The target, a sugar phosphate isomerase/epimerase from Desulfovibrionaceae: MPHNYISTKPGGSSSASGGDREKSAHTRPISVQAVQEKWNVRFPFTLAAPSFVLPAGAAENSLFLADYFPEIALLFFETEACLAYTETDLPAHLADLACSWNVHLPLDLRWEDGLDATWQKIDGLLNKAAYLSPHAYVLHPPTQPDMLVPLAARLRDKGVDPAMFLVENIGQCSLTPIWEQVVEGGYSACLDIGHILAYGQHDVLDLPGIWERTRMLHVYGAERRMKHWPLTELDAQGQEILCTMLEKVSDVTVTLELFDQTELFDSLDLLGQWISRWGNNK

The starting design, a 90-residue minibinder: MSFFDDITEEEVENRIQSFLRTLPRLLKRFQQNQENGDDDGDDDLLQIMFLILQKLRQLLQRFGHKLSEGNYDELKQEVDDLEEEVESLE

Predicted structure:
């Protein structure tokens, strides 16, 4: 799988000179395209941002982010609220945005209610997001990992390839103890570097087939006190791990999983700087 | 161009109230989980609640000046009370 990050000429220049207004207290965000031009790099992955960087609903976040990122991670953060979404919450015109979509399934799925009940919630959420044509769905591992293989059967019955479900390493559950079920079910993986560092999950990087199954990275600086910290918090060891992960993966989405506008765009710029540095050292 | 330069007092209050409607529901679920001895997924539920508190603090810190003093004080107290309750669950 070729690595496609190369130094490129800046693309089309936009209105970089137009901004007396950029001196306001509201720092002007810089798009992924503009960051690539600034650092003379071409990212060999698709950058995504979560639909919760503004203190607003998913629609407002998505409309804002589409000007800056090629992909939006639609965050379904609470199951019942997201199942109740209406046209006001997820307007049809979001499908017209010039971006791709992935979905982060809710963190509060109740696996203790059994597979049938949980499946009905997942099925409803998939139906809710279908009009956006998401290419991937991020799933926190079930509390009972032996539900993964039967869940894959439900997905296939619905016509959904389980490879579109990306099982994520989380603090409560690394991928290592559930890897057999992930492989047997035909799932893909999402590797969250902050969870690896915070919870000592480095052994996931040695799992058989991990790089071929990884379709997404969640990237940020650190997880402490249940919060994601910006990329400035990723130390030299973490940067070496990130660099290695980026060298090993192919055709992935990288989600900058930060939930504050300023932290997101500062981290995007820093990532561009790092990719430029790492490419020049090769 | 800043997305929020023209936000109105009504919009600030509506956003705060939208987030405030979710948080007590999640607290009730957390407490029910503890009463049943089911602590699976408690960290995920806490993470959601902390994220919502973060957004409430962002709204108050950045746009609280758009609210009347009495309205700001009332909303801030409600957020403070909920934050104390969520932090007690850690």
């Amino acid at each position: 799988m070729p690595h496609n990050y190369i130094s490129t000429k800046p693309g089309g220049s936009s209105s970089a000179s137009g901004g007396d207004r950029e001196k306001s207290a509201h720092t002007r965000p810089i798009s992924v395209q503009a960051v690539q031009e600034k650092w003379n790099v071409r990212f060999p992955f698709t950058l995504a941002a979560p639909s919760f960087v503004l203190p607003a609903g998913a629609a407002e976040n998505s409309l804002f982010l589409a000007d800056y990122f090629p992909e939006i991670a639609l965050l379904f953060f609470e199951t019942e609220a997201c199942l109740a979404y209406t046209e006001t919450d997820l307007p049809a015109h979001l499908a017209d945005l010039a971006c791709s979509w992935n979905v982060h399934l809710p963190l509060d799925l109740r696996w203790e209610d059994g597979l049938d009940a949980t499946w009905q919630k997942i099925d409803g959420l998939l139906n809710k997001a279908a009009y956006l044509s998401p290419h991937a769905y991020v799933l926190h591992p079930p509390t009972q990992p032996d539900m993964l293989v039967p869940l894959a059967a439900r997905l296939r019955d619905k016509g959904v390839d389980p490879a579109m479900f990306l099982v994520e390493n989380i603090g409560q559950c690394s991928l290592t103890p559930i890897w057999e079920q992930v492989v047997e079910g035909g799932y893909s993986a999402c590797l969250d570097i902050g969870h690896i560092l915070a919870y000592g999950q480095h052994d996931v990087l040695d799992l058989p087939g991990i790089w071929e199954r990884t379709r997404m990275l969640h990237v940020y600086g650190a997880e402490r006190r249940m919060k994601h910290w910006p990329l400035t918090e990723l130390d030299a060891q973490g940067q070496e791990i990130l660099c290695t992960m980026l060298e090993k993966v192919s055709d992935v989405t990288v989600t900058l999983e930060l939930f504050d506008q300023t932290e997101l765009f500062d981290s995007l710029d820093l990532l561009g700087q790092w990719i430029s540095r790492w490419g020049n050292n090769k | 161009m800043s997305f929020f330069d023209d936000i109105t007092e009504e919009e600030v209050e509506n956003r705060i109230q939208s987030f405030l409607r979710t948080l007590p529901r999640l607290l009730k679920r957390f407490q029910q989980n503890q009463e049943n001895g089911d602590d699976d997924g408690d960290d995920d539920l806490l993470q959601i609640m902390f994220l919502i508190l973060q957004k409430l603090r962002q709204l108050l810190q950045r746009f609280g000046h758009k609210l009347s003093e009495g309205n700001y004080d009332e909303l801030k107290q409600e957020v403070d009370d909920l934050e104390e309750e969520v932090e007690s669950l850690e």

The site is made mostly of target loops. It includes a hydrophobic patch (F52, L54, P55, A56, F77, F259), a charged stretch (D108, R110, E112) and the acidic E60 and E78. The binder meets it mainly with helices 1 and 2. All structures and outcomes here are computed, with each change judged by its predicted interface rather than by measurement. The starting design is the first running best.

## Mutant 1

What does D38N/D43F do, removing negative charges from a binder loop and helix 2?

The modelled interface holds level. Binder N38 no longer sets a like charge beside target E112, while F43 lies against target Q172 and M226, as the aspartate did. Binder L46 also reaches M226, but the pair brings no net gain and is dropped.

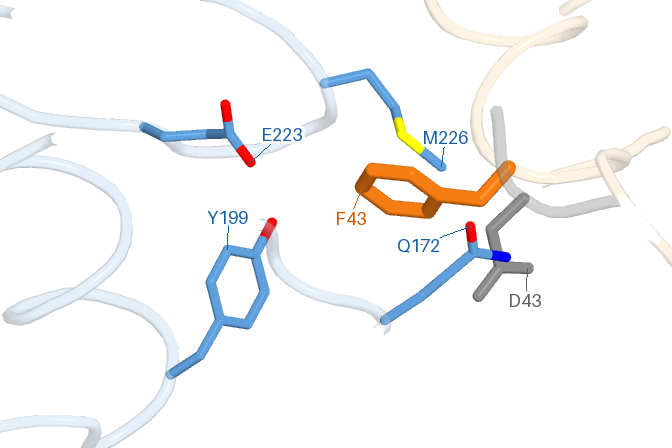
D43F near target Q172, Y199, E223 and M226, with the old side chain gray, the new one orange and target residues blue. The close-ups each come from a single predicted structure, whose polar contacts are dashed; the discussion ignores those that don't recur across predictions.

## Mutant 2

How does F4N/F19M fare, exchanging aromatic rings in the binder's N-terminal loop and helix 1?

It matches the running best in silico and is not kept. Binder F4 rested on target L54, whereas N4 only grazes target E60. Binder M19 retains target F52 but gives up P55 and A56. A new hydrogen bond from binder Q54 to the backbone of target F259 may offset these losses.

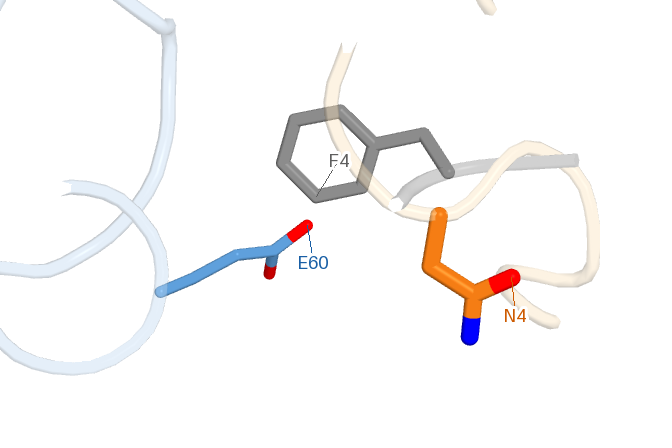
F4N near target E60, with the old binder superimposed on the new pose.

## Mutant 3

What follows from F3H, a more polar ring near the binder's N-terminus?

Predicted binding is about the same, so F3 stays. The phenylalanine leaned on target E60, and histidine finds no lasting partner. The binder shifts, and its E90 forms a salt bridge with target R225, so the old contact appears dispensable or compensated.

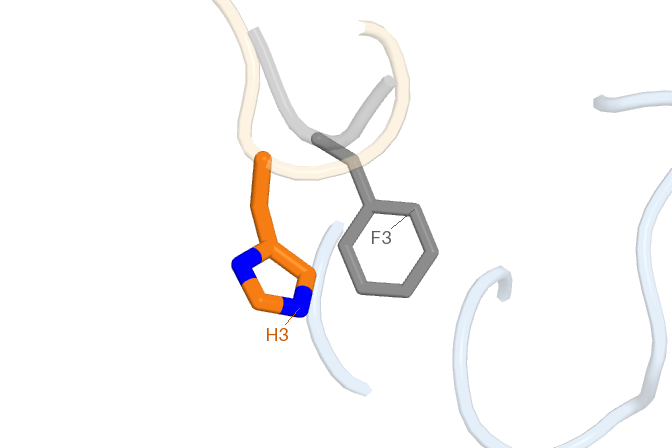
F3H, with the old binder superimposed on the new pose and no target residue close enough to draw.

## Mutant 4

What is the effect of R29Q/L59F, in binder helices 1 and 2?

The modelled interface deteriorates, and the pair is discarded. Binder R29 made a salt bridge and a backbone hydrogen bond with target D108, despite lying near the positive R110. In the shifted pose, the shorter, neutral Q29 only brushes both. Binder F59 keeps the leucine's contact with target P55, making the lost arginine the likelier cause, although neither replacement is tested alone.

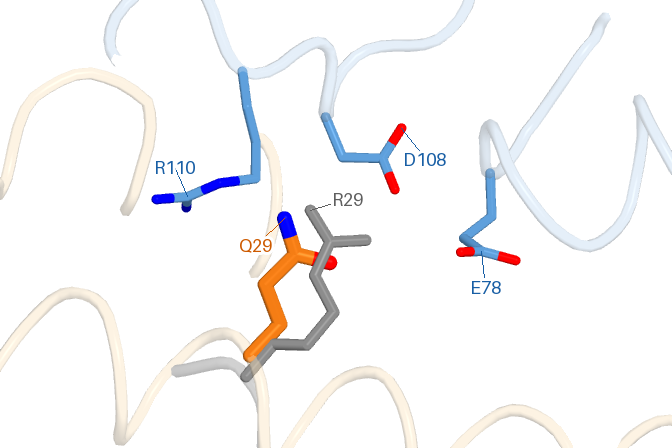
R29Q near target E78, D108 and R110.

## Mutant 5

How does N33K, adding a positive charge to binder helix 1, compare?

It performs on a par in silico and is left behind. Binder N33 hydrogen-bonded to target R110, while lysine pairs with target E112 as the pose moves. One polar interaction seems to substitute for another.

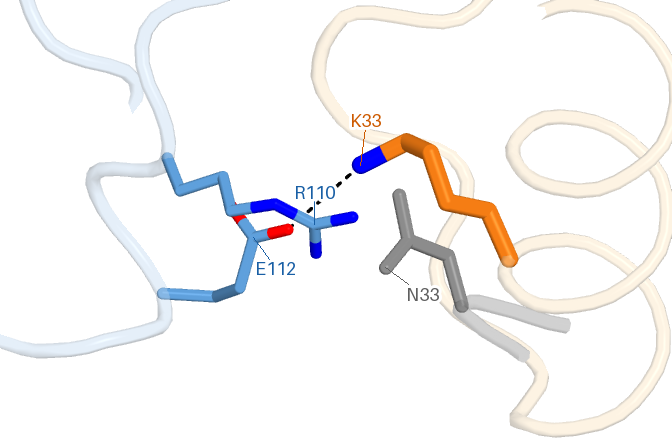
N33K near target R110 and E112.

## Mutant 6

What happens with F19S, a small polar side chain in binder helix 1?

Little changes in predicted binding, and the running best stands. Serine loses the ring's contacts with target F52, P55 and A56, and binder K55 loses its hydrogen bonds to the target backbone. The binder resettles with its M1 on target L54 and its Q54 bonded to the backbone of target F259, which may compensate.

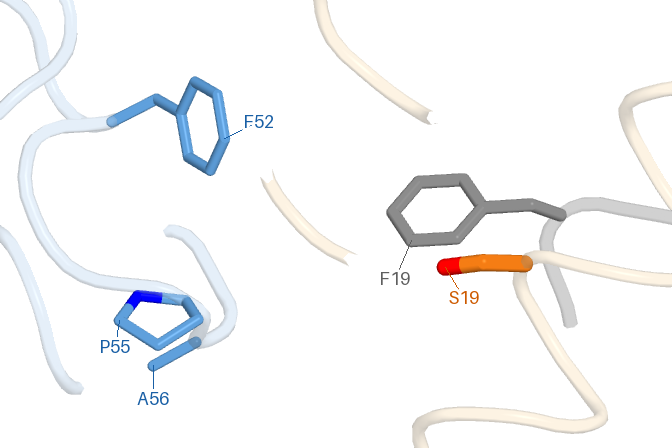
F19S near target F52, P55 and A56.

## Mutant 7

What does K55A, shortening a side chain in binder helix 2, do?

The modelled interface neither improves nor deteriorates appreciably, so lysine remains. Binder K55 donated hydrogen bonds to the backbones of target F52 and F259. Alanine cannot, but it still touches target F52 and P55. The pose shifts and binder Q54 takes up the bond to F259, suggesting that a neighbour can cover part of the lysine's role.

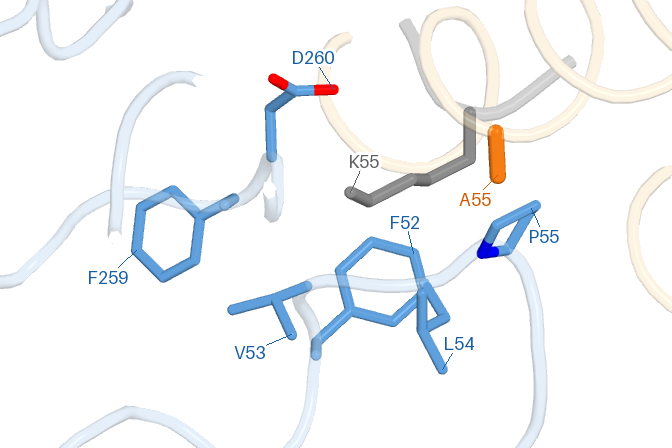
K55A near target F52, V53, L54, P55, F259 and D260.

## Mutant 8

How does L46E/Q58Y, both in binder helix 2, turn out?

It is predicted to diminish binding and is not adopted. Binder L46 had no regular partner, and glutamate puts a charge at the fringe of hydrophobic target M226. Binder Q58 hydrogen-bonded to target D260, whereas tyrosine lies against target P55. The pose shifts, and binder K55 loses its bond to the backbone of target F52. Either replacement could be responsible.

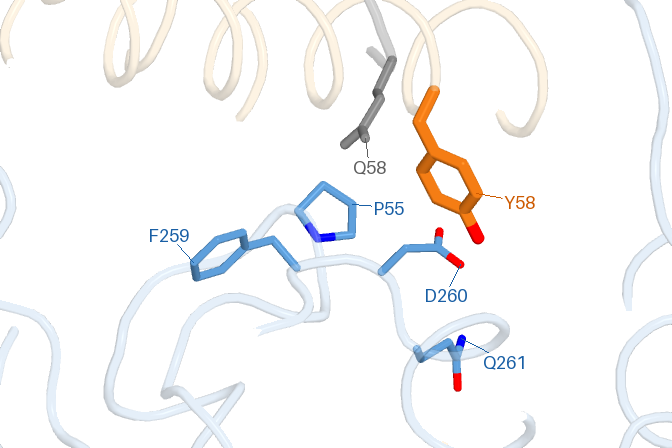
Q58Y near target P55, F259, D260 and Q261.

## Mutant 9

What comes of F19I, a branched hydrophobic residue in binder helix 1?

This mutant underperforms in silico, so F19 stays. Isoleucine does not maintain the contacts with target F52, P55 and A56, and the shifted binder loses the bond from its K55 to the backbone of target F52. Serine suffered those losses too without penalty, so they cannot be the whole explanation. The difference may be that isoleucine brings no compensating contacts.

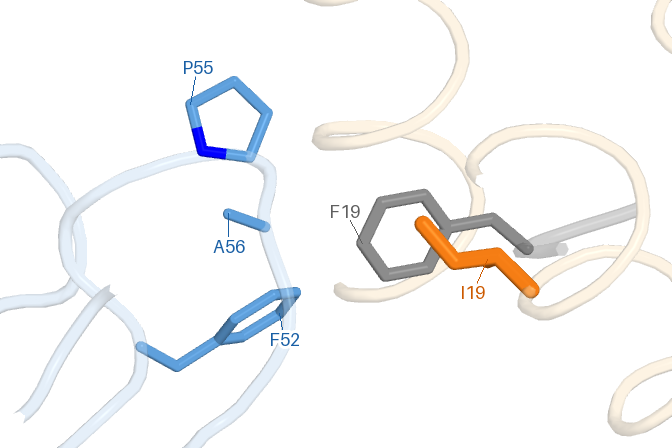
F19I near target F52, P55 and A56.

## Mutant 10

What does M1W, at the binder's N-terminus, do?

It leaves predicted binding essentially unchanged and is not carried forward. Methionine had no stable contact, while tryptophan settles against target L54 and Q261. Extra contact at a probably mobile chain end may be worth little.

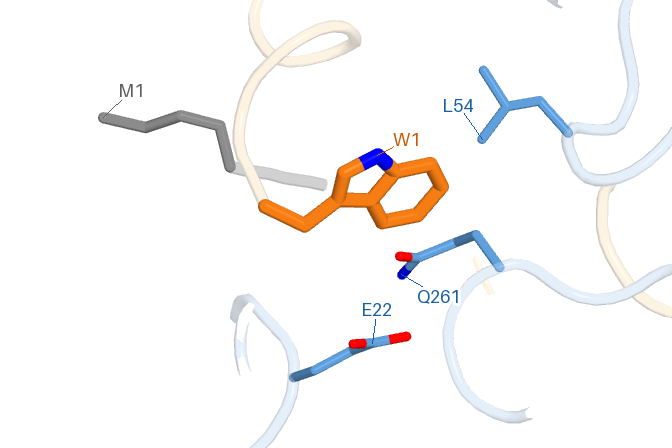
M1W near target E22, L54 and Q261.

## Mutant 11

How does the binder loop replacement D38N fare alone?

The result in silico is a tie, and D38 remains. Asparagine removes the like charge near target E112 and forms no persistent contact. Any repulsion there is probably weak, as might be expected in an exposed loop.

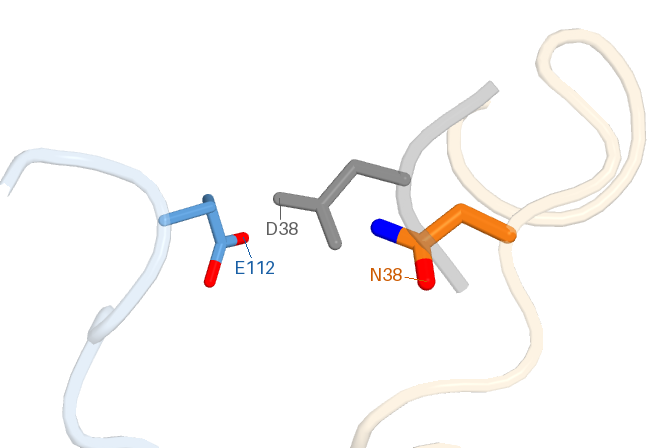
D38N near target E112.

## Mutant 12

What is the effect of R15L, exchanging a charged residue for a hydrophobic one in binder helix 1?

The modelled interface improves, and this becomes the running best. Binder R15 had a salt bridge with target E60 and a hydrogen bond to the backbone of target P55. Leucine gives up both and nestles against target A56. The pose shifts, bringing binder M1, L45 and L46 against target L54, D108 and M226, respectively, although binder K55 loses its bond to target F52. A compact nonpolar side chain plausibly lets the helices seat better.

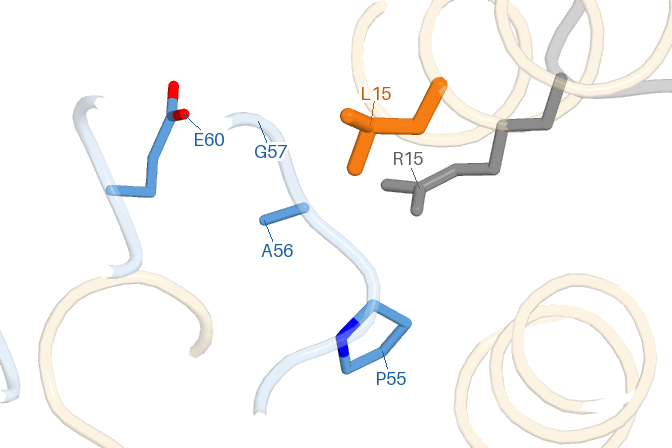
R15L near target P55, A56, G57 and E60.

## Mutant 13

With L15 in place, what does F3W/Y72D do in the binder's N-terminal loop and helix 3?

Relative to the running best, it is predicted to diminish binding and is set aside. Binder W3 lies on target L54 and A56 instead of E60, and the shifted pose separates binder L45 from target D108. Binder position 72 has no steady target contact with either residue. The larger ring may displace the binder, or losing tyrosine may disturb its fold, and the pair cannot distinguish these.

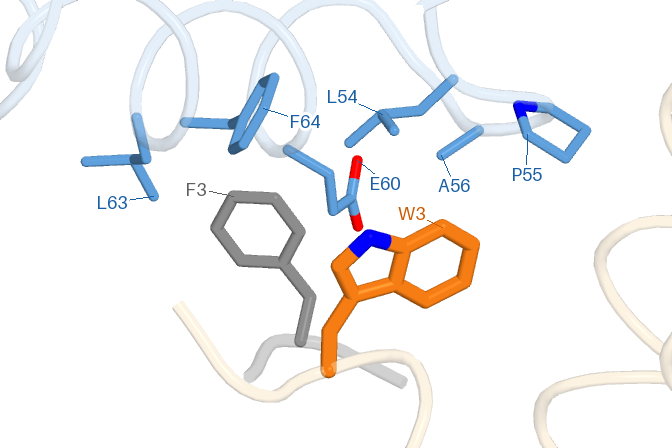
F3W near target L54, P55, A56, E60, L63 and F64.

## Mutant 14

How does the conservative R25K, in binder helix 1, compare?

It draws level with the running best in silico, and arginine is retained. Binder R25 formed a salt bridge with target E78, while lysine simply rests against that residue. The precise pairing seems unnecessary, although both side chains keep a positive charge beside the acid.

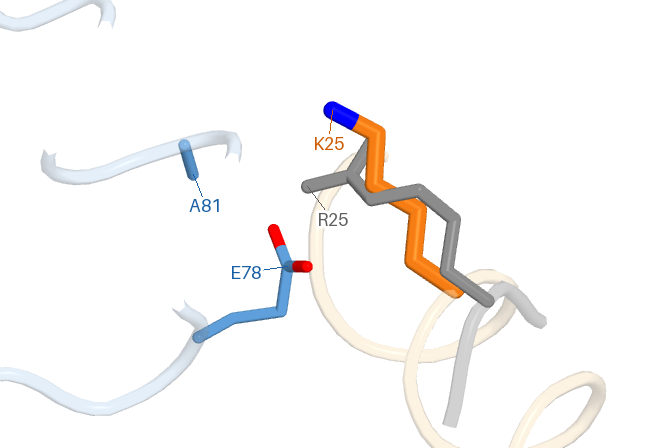
R25K near target E78 and A81.

## Mutant 15

What happens with Q32W/R57F, placing aromatic residues in binder helices 1 and 2?

The pair is predicted to boost binding and becomes the running best. Binder Q32 only skimmed target R110, whereas tryptophan lays its broad ring against target E112. Binder position 57 has no consistent target contact before or after. In the new pose, binder F19 meets target F77, binder I48 meets target D108, and binder K55 regains its bond to target F52, while binder M1 and F4 leave target L54. W32 is the visible addition, but an indirect contribution from F57 cannot be excluded.

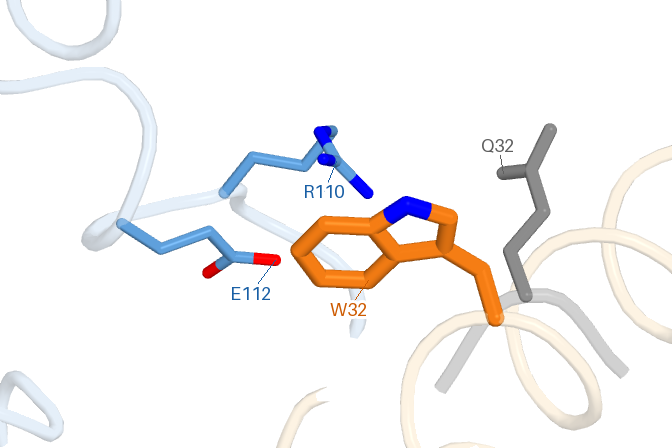
Q32W near target R110 and E112.

## The final design

The best design overall carries R15L/Q32W/R57F. It far outperforms the starting design in silico, and its interface is predicted with confidence.

Its sequence: MSFFDDITEEEVENLIQSFLRTLPRLLKRFQWNQENGDDDGDDDLLQIMFLILQKLFQLLQRFGHKLSEGNYDELKQEVDDLEEEVESLE

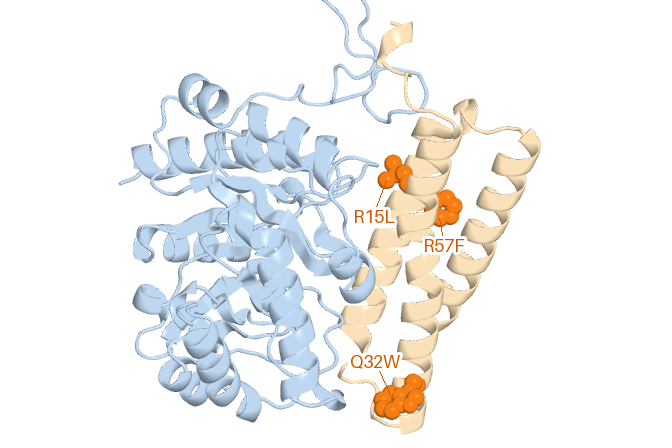
The final complex, with the target pale blue, the binder pale orange and side chains that differ from the start as orange spheres.

## What this target wants

The predictions favor nonpolar side chains over the target's hydrophobic patch. Binder L15 covers target A56, binder F19, L51 and I52 share target F52, F77 and F259, and binder L59 meets target P55. Leucine is preferred to arginine at binder position 15, and in the final model binder R62 supplies the bonds to target P55 and E60 that R15 once made.

Along the charged stretch, they favor long or broad side chains. Binder R29 now bonds to the backbone of target D108 and L109 and pairs with E112, which binder W32 also covers. Binder I48 lies against target L107 and D108, and binder position 25 accepts arginine or lysine beside target E78. Binder D44 and Q47 hydrogen-bond to target H140 and H228, though neither was varied.

The predictions are largely indifferent to the single replacements tried at binder positions 1, 33, 38 and 55. They disfavor F19I, although serine is tolerated there, and the pairs R29Q/L59F, L46E/Q58Y and F3W/Y72D, whose members were not tested separately.